Designing a nanobody against the methyltransferase RsmD

The nanobody in this tutorial covers a patch of strands and neighbouring loops on RsmD, the 16S rRNA (guanine(966)-N(2))-methyltransferase of Mycoplasmopsis synoviae. Every structure and outcome here is computed, and none is measured.

Target sequence: MLRVIAGKYRNRKVNQPSKETTRSTIEKIREAIFSSIAFKLPDKSFLDLFSGSGIWSIEASSRGASQVVGIEKDRKAYKIILENINSIKIDNISIKNIDAMEFIKNNTMVFDFIFIDPPFIRYDYINDSLKFIQENKSLNEDGEIILHTDDYRQVVVPEKLKIYKEKRYGKKFIYFIVWK

Starting nanobody: QVQLVESGGGLVQAGGSLRLSCAASGRTRRIRAMGWFRQAPGKEREIVGAIYWIVGIAYYADSVRGRVTISRDYAQNTVYLQMNSLKPEDTAVYYCAAFRGGASKELHEAESYDYWGQGTQVTVSS

Structure prediction before any mutation:
């Protein structure tokens, strides 16, 4: 079971689709990311492209994001996310049961923050997502993409985007990506 | 610099249905929600409902719950108000409004909305 670290829903518990998650590492990375954007996040939109447990969506809402969209392909995980949102009584998250790559490829919405943390080894999902975000202008002019990966060498940043900040936690890398 | 244009108003018999549209243009990227308000003769403007622009989640006033549906087409910058089982009490000028958010702003408060349409008349005959 995961917990919300800070904000409106601090310490609320979040059920996860799998019990094999290492809680302390995930919490450290989540705190690092949200601390880095704490000043910017209030009243902003947030896309959780590979939602998984929904904890990133819920944390973003808890910390003042005004609107959160989460994408989760797996129907069982999707239902668990909906149950957690309903239990906490969160009113500003929309979870879509759709393939993340189909969503971002066809997306016409513009987000202030886009979080990318795909399944392990799917570096193609990282690179294709960045490409579609650039092509479709899915990121607001002042927006940021937050990328979590275990192998930075696999990441190809498209021409119009740039990494402006990075954080490292062991073998985990977090990149903050903006328009040039 | 957002312009809002309502359409779809008119005369309808009690028990009928009507669908209002509101097209937004200009600098719409900062809109967080779109609201529908109404004002009957001699009364204050009151909320009918609102919809969050990105997530598409709607809020409804208790007086209309179950009889109205708010939806939006993000790509067309348009919000809709579907009204069913209309009553003479629903007769009013209906306004579309845009909400940018901010401190101390609330979706149900007309004063919290930044841009307004000119309104469209809905008349429900008995």
């Amino acid at each position: 079971m995961l917990r919300v670290i800070a904000g409106k829903y601090r310490n609320r518990k979040v059920n996860q689709p799998s019990k094999e998650t290492t809680r302390s590492t995930i919490e450290k990375i989540r705190e690092a990311i949200f601390s880095s954007i704490a000043f910017k996040l209030p009243d902003k939109s947030f896309l959780d492209l590979f939602s998984g447990s929904g904890i990133w969506s819920i944390e973003a809402s808890s910390r003042g994001a005004s609107q959160v969209v989460g994408i989760e392909k797996d129907r069982k995980a999707y239902k668990i996310i909906l149950e957690n949102i309903n239990s906490i009584k969160i009113d500003n998250i929309s979870i879509k049961n759709i393939d993340a790559m189909e969503f971002i490829k066809n997306n016409t919405m513009v987000f202030d923050f886009i979080f990318i943390d795909p399944p392990f080894i799917r570096y193609d999902y990282i690179n294709d997502s960045l490409k579609f975000i650039q092509e479709n202008k899915s990121l607001n002019e002042d927006g940021e993409i937050i990328l979590h990966t275990d192998d930075y060498r696999q990441v190809v940043v498209p021409e119009k985007l740039k990494i402006y900040k990075e954080k490292r936690y062991g073998k985990k890398f977090i990149y903050f990506i903006v328009w040039k | 610099q957002v312009q809002l244009v309502e359409s779809g108003g008119g005369l309808v018999q009690a028990g009928g249905s009507l669908r209002l549209s509101c097209a937004a243009s200009g600098r719409t990227r900062r809109i967080r929600a779109m609201g529908w308000f109404r004002q009957a003769p001699g009364k204050e403007r009151e909320i009918v409902g609102a919809i969050y622009w990105i997530v598409g989640i709607a809020y409804y006033a208790d007086s209309v719950r179950g009889r109205v549906t708010i939806s939006r087409d993000y790509a067309q910058n348009t919000v809709y108000l579907q009204m069913n089982s209309l009553k003479p009490e629903d007769t009013a000028v209906y306004y579309c409004a845009a909400f940018r958010g901010g401190a101390s702003k609330e979706l149900h408060e007309a004063e919290s909305y930044d841009y307004w349409g000119q309104g469209t008349q809905v008349t429900v005959s008995s």

Numbering runs sequentially along each chain, without an antibody scheme. At the start, the binder's CDR2 loop gathers around Q67 on a target strand, and the backbones of binder R32, I54 and V55 hydrogen-bond to that glutamine. R32, in CDR1, also forms a salt bridge with target D112, while binder framework residue Y74 rests on target M109. Each variant is made from and compared with the working design, the best so far.

Q: What does R29Q+R32K+V55L, spanning CDR1 and CDR2, do?

A: It is predicted to diminish binding and is dropped. The variant cannot be placed reliably on the target. Lysine keeps the charge of binder R32 but may not reproduce its bonds to target D43 and D112, although the other changes could also be responsible.

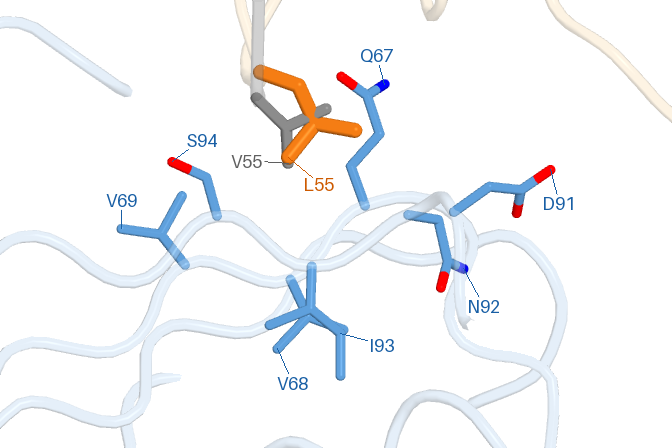
V55L is shown near target Q67 and S94, with the old side chain gray, the new one orange and target residues blue. Throughout, dashed lines are the polar contacts of just the one model drawn; the discussion ignores those that don't recur across predictions.

Q: How does W53L in CDR2 fare?

A: It comes out ahead in the prediction and is kept. Tryptophan and leucine both only graze target Q67, so the contacts do not explain the gain.

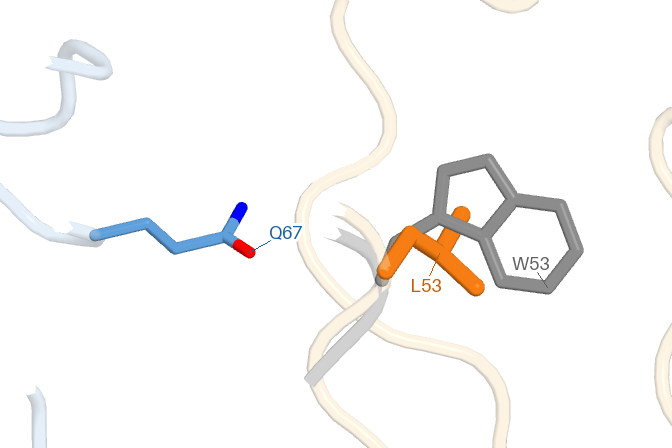
W53L is shown beside target Q67.

Q: What about Y52L+V55I+I57K, all in CDR2?

A: Predicted binding is about level, so the working design stays. Binder L52 lies against target Q67 as tyrosine did, and I55 extends its packing to target N92. Binder K57 trades isoleucine's contact with that asparagine for a hydrogen bond to the target D91 backbone. Gains and losses may cancel.

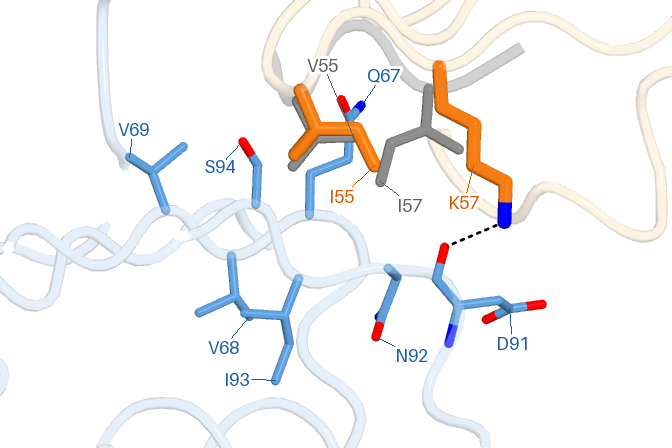
V55I+I57K is shown with target Q67, D91, N92 and S94.

Q: What happens with Y52L+A103L, in CDR2 and CDR3?

A: The variant falls far behind in the prediction and is discarded. Binder A103 had no stable contact to lose, and the new placement is too uncertain to reveal a cause.

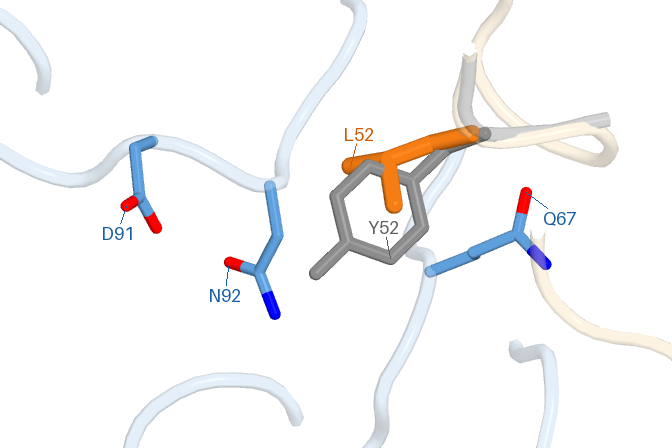
Y52L is overlaid on the earlier design's pose near target Q67, D91 and N92.

Q: How does G102K in CDR3 compare?

A: It is predicted to diminish binding, so glycine stays. Lysine might be expected to pair with target D43, but it only brushes that residue, as glycine did. Despite a new backbone hydrogen bond from binder A103 to target D43, the loop may miss glycine's flexibility.

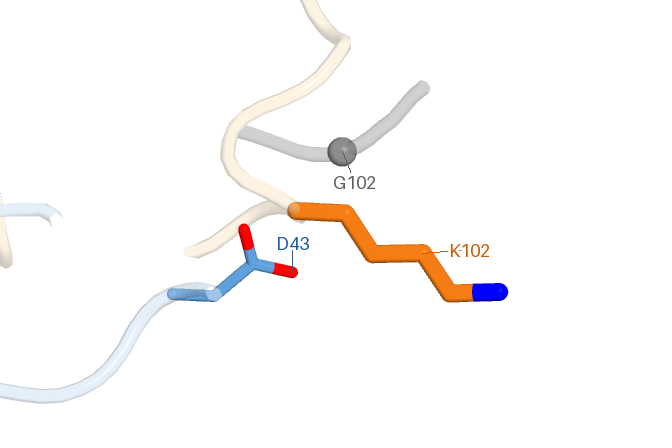
G102K is shown beside target D43.

Q: What is the effect of L53W+I54L+V55I in CDR2?

A: It comes out far behind in the prediction, with no dependable placement, and is dropped. It restores the less favored tryptophan and reshapes binder I54, which fitted against target Q67 and F111. Either could contribute, but the changes are not separated.

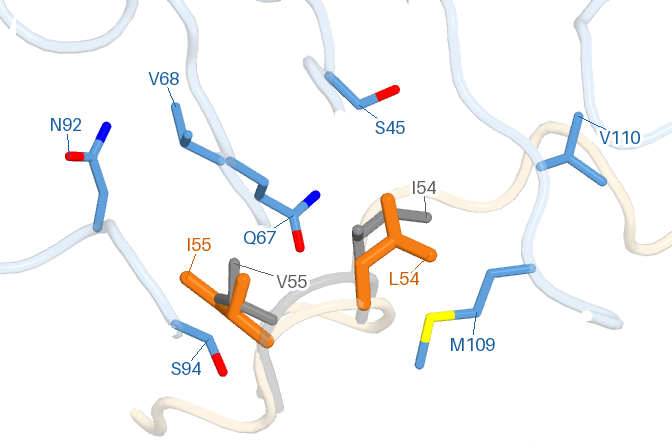
I54L+V55I is shown with target Q67, S94 and M109.

Q: Where does Y52L+S104I+E106K, across CDR2 and CDR3, land?

A: It is predicted to boost binding and becomes the working design. Binder I104 packs against target S66, where serine had no lasting contact, so the larger nonpolar side chain may help. Binder L52 stays on target Q67, position 106 remains unengaged, and binder R29 gains a hydrogen bond to the target K137 backbone.

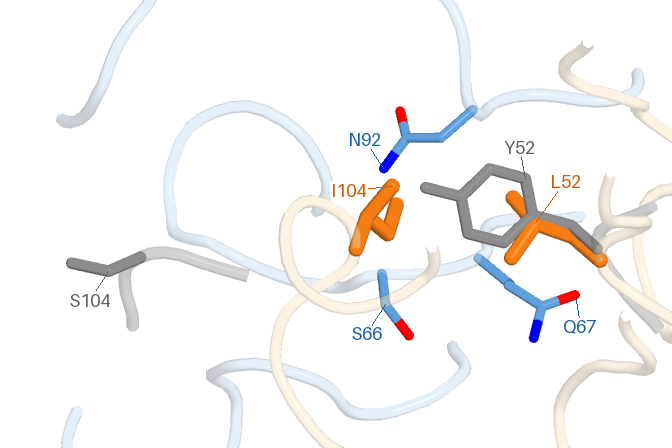
Y52L+S104I is shown with target S66, Q67 and N92.

Q: What does V55I+I57K do in this setting?

A: The pair comes out ahead in the prediction and is carried forward. Binder I55 adds target N92 to its contacts with Q67 and S94, while binder position 57 shifts from target N92 to D91. Binder R27 also gains a salt bridge with target E141. The same pair made no net difference earlier alongside Y52L, which suggests that context matters.

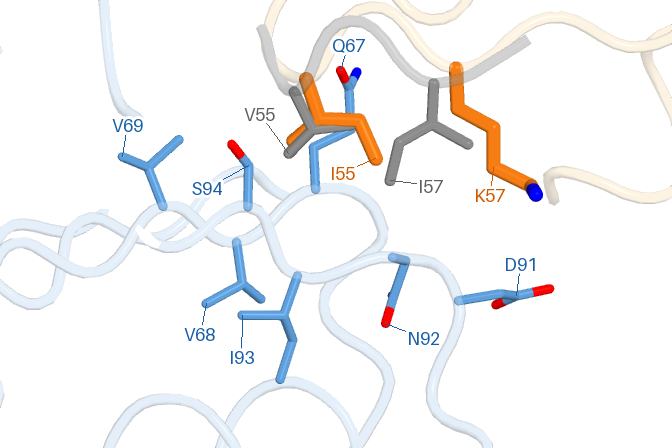
V55I+I57K is shown among target Q67, D91, N92 and S94.

Q: How does I54N in CDR2 turn out?

A: It is predicted to diminish binding sharply, and isoleucine stays. Asparagine preserves the backbone hydrogen bond and packing with target Q67 but loses target F111, and the binder R27 salt bridge disappears too. A polar amide is probably a poor substitute for hydrocarbon beside that aromatic ring.

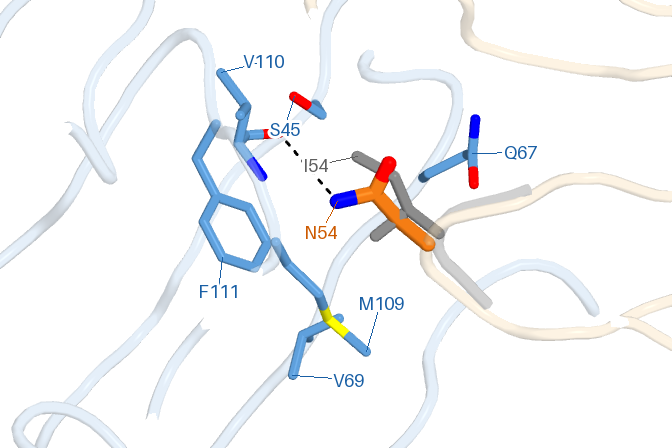
I54N is shown with target Q67, M109 and F111.

Q: What follows from R32I+L53V+G102R, with a change in each CDR?

A: It lands far behind in the prediction and is set aside. Binder I32 keeps its backbone bond to target Q67 but loses arginine's salt bridge with target D112 and hydrogen bond to the target V110 backbone. Binder R102 touches target D43 but brings positive charge close to target K44. Both effects plausibly hurt, while binder position 53 remains marginal.

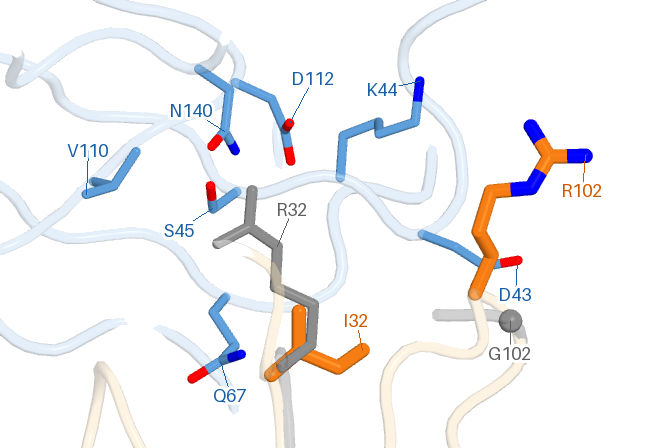
R32I+G102R is shown with target D43, K44, V110 and D112.

Q: And G101S+A103L+H108M, all within CDR3?

A: This set is predicted to boost binding and is kept, although A103L appeared in an earlier losing variant. The changed residues gain no firm contacts, so the benefit may be indirect. Binder R32 moves its salt bridge from target D112 to D43, the binder I104 backbone bonds to that same D43, and binder R27 releases target E141.

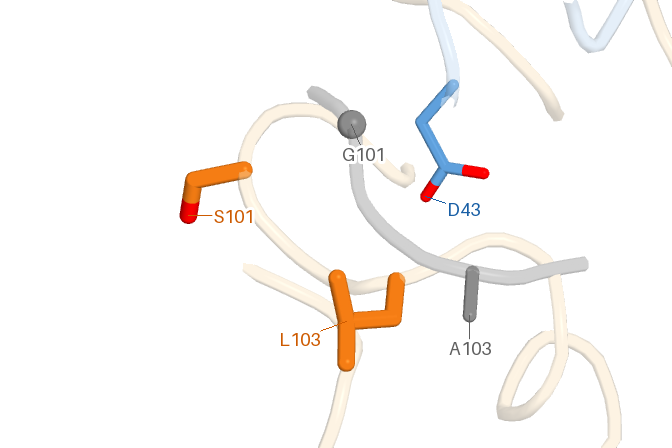
A103L+G101S is shown beside target D43.

Q: How does L52H+K57H+L103Y, in CDR2 and CDR3, perform?

A: It comes out far behind in the prediction and is dropped. Rings replace binder side chains lying by target Q67, D91 and D43, respectively. They may fit poorly, but no trustworthy placement is available to confirm this.

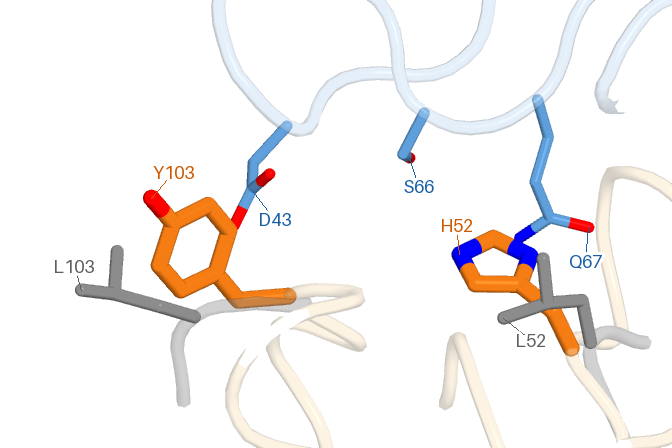
L52H+L103Y is overlaid on the earlier design's pose near target D43, S66 and Q67.

Q: What does the CDR2 reversal I55V do on its own?

A: It is predicted to diminish binding, so isoleucine remains. Valine holds on to target Q67 and S94 but no longer reaches N92. This isolated change suggests that isoleucine's extra carbon supplies useful packing.

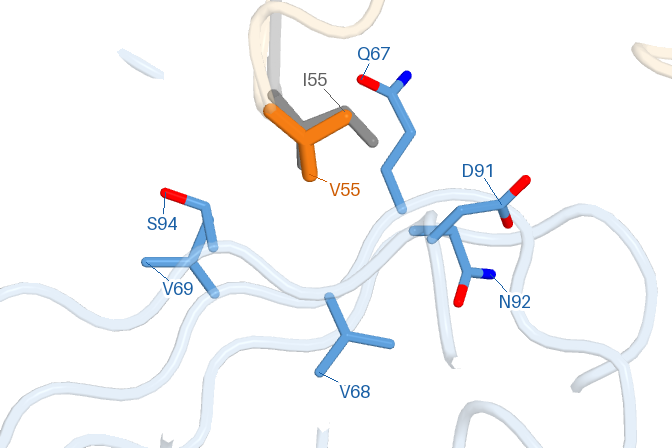
I55V is shown with target Q67, N92 and S94.

Q: What comes of F99G+A110Q in CDR3?

A: The variant comes out ahead in the prediction and becomes the working design. Neither position steadily touches the target before or after, so the loop may be settling differently. Binder R32 switches from target D43 back to D112 and hydrogen-bonds to target S45. Binder I54 gains packing with target M109, while binder K57 leaves target D91.

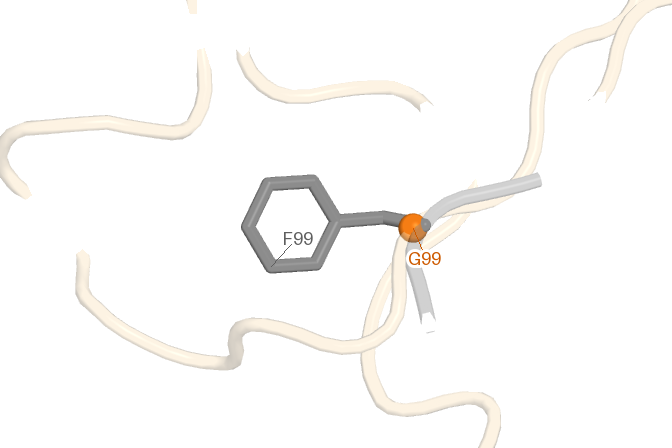
F99G is shown with no target residue close enough to draw.

Q: How does R29V+R30K+S101A, in CDR1 and CDR3, fare?

A: It is predicted to diminish binding greatly and is discarded. Binder V29 still rests on target V110 but cannot make arginine's hydrogen bonds to the backbones of target K137 and L139. Binder positions 101 and 102 both lose hydrogen bonds to target D43, and binder I54 leaves target M109. Binder K30 preserves the salt bridge with target D142, making the other changes likelier causes.

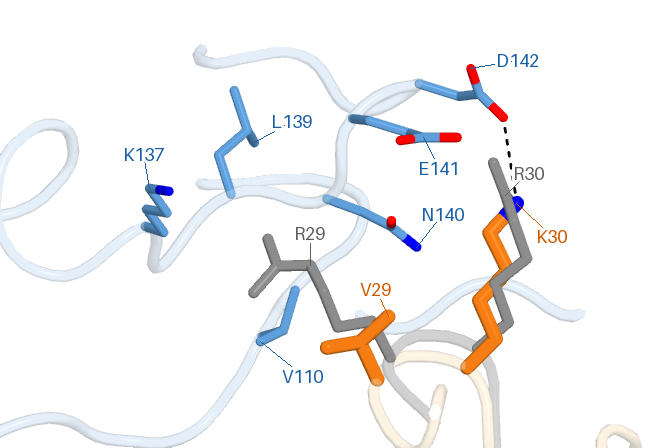
R29V+R30K is shown with target V110, K137, L139 and D142.

Q: What about R29S+L52F, in CDR1 and CDR2?

A: It falls behind in the prediction and is not kept. Binder S29 touches target V110 but loses the bonds to target K137 and L139, probably because serine is too short. Binder F52 maintains contact with target Q67, while binder I104 comes away from target D91 and N92. Either loss could matter.

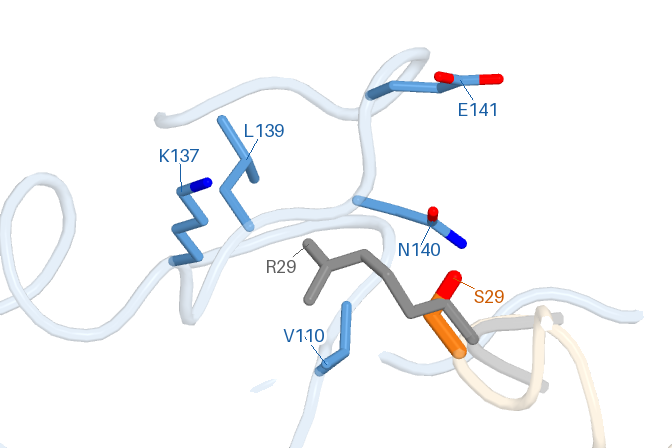
R29S is shown with target V110, K137 and L139.

Q: What is the result of L52A+L53V in CDR2?

A: Predicted binding is essentially unchanged, and the working design stands. Alanine gives up most of leucine's contact with target Q67, and binder I54 loses target M109. New backbone hydrogen bonds from binder V53 and G102 to target Q67 may compensate.

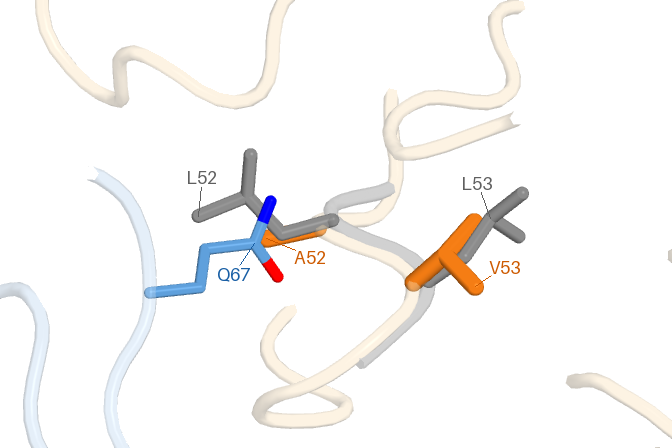
L52A+L53V is shown beside target Q67.

The best design overall carries Y52L+W53L+V55I+I57K+F99G+G101S+A103L+S104I+E106K+H108M+A110Q. It comes out far ahead of the start in the prediction, and its interface is modelled with confidence.

Final nanobody: QVQLVESGGGLVQAGGSLRLSCAASGRTRRIRAMGWFRQAPGKEREIVGAILLIIGKAYYADSVRGRVTISRDYAQNTVYLQMNSLKPEDTAVYYCAAGRSGLIKKLMEQESYDYWGQGTQVTVSS

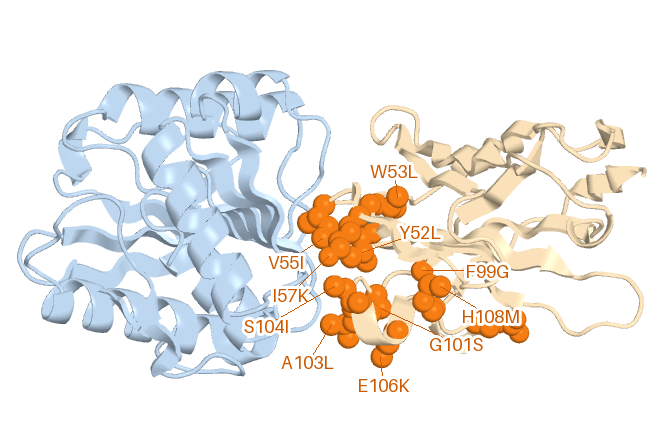
The whole final complex is shown with the target pale blue, the binder pale orange and side chains that differ from the start as orange spheres.

The predictions favor a binder that hydrogen-bonds to target Q67 through its backbone at positions 32, 54 and 55, and surrounds it with nonpolar CDR2 side chains. Single changes support isoleucine at 54, facing target M109 and F111, isoleucine at 55, reaching target N92, and leucine over tryptophan at 53. Binder Y74 adds framework packing against target T108 and M109.

In CDR1 they favor long, positive side chains, though this evidence comes from combined changes: arginine at 29 for the target K137 and L139 backbones, arginine at 32 for target D112, and a basic residue at 30 for target D142. In CDR3, small S101 and G102 hydrogen-bond to target D43, while nonpolar L103 and I104 cover target S66, D91 and N92.

The predictions argue against asparagine at binder position 54, shortening 55, replacing the arginines at 29 and 32, and putting a long, positive side chain at 102, where target K44 sits beside the acidic D43.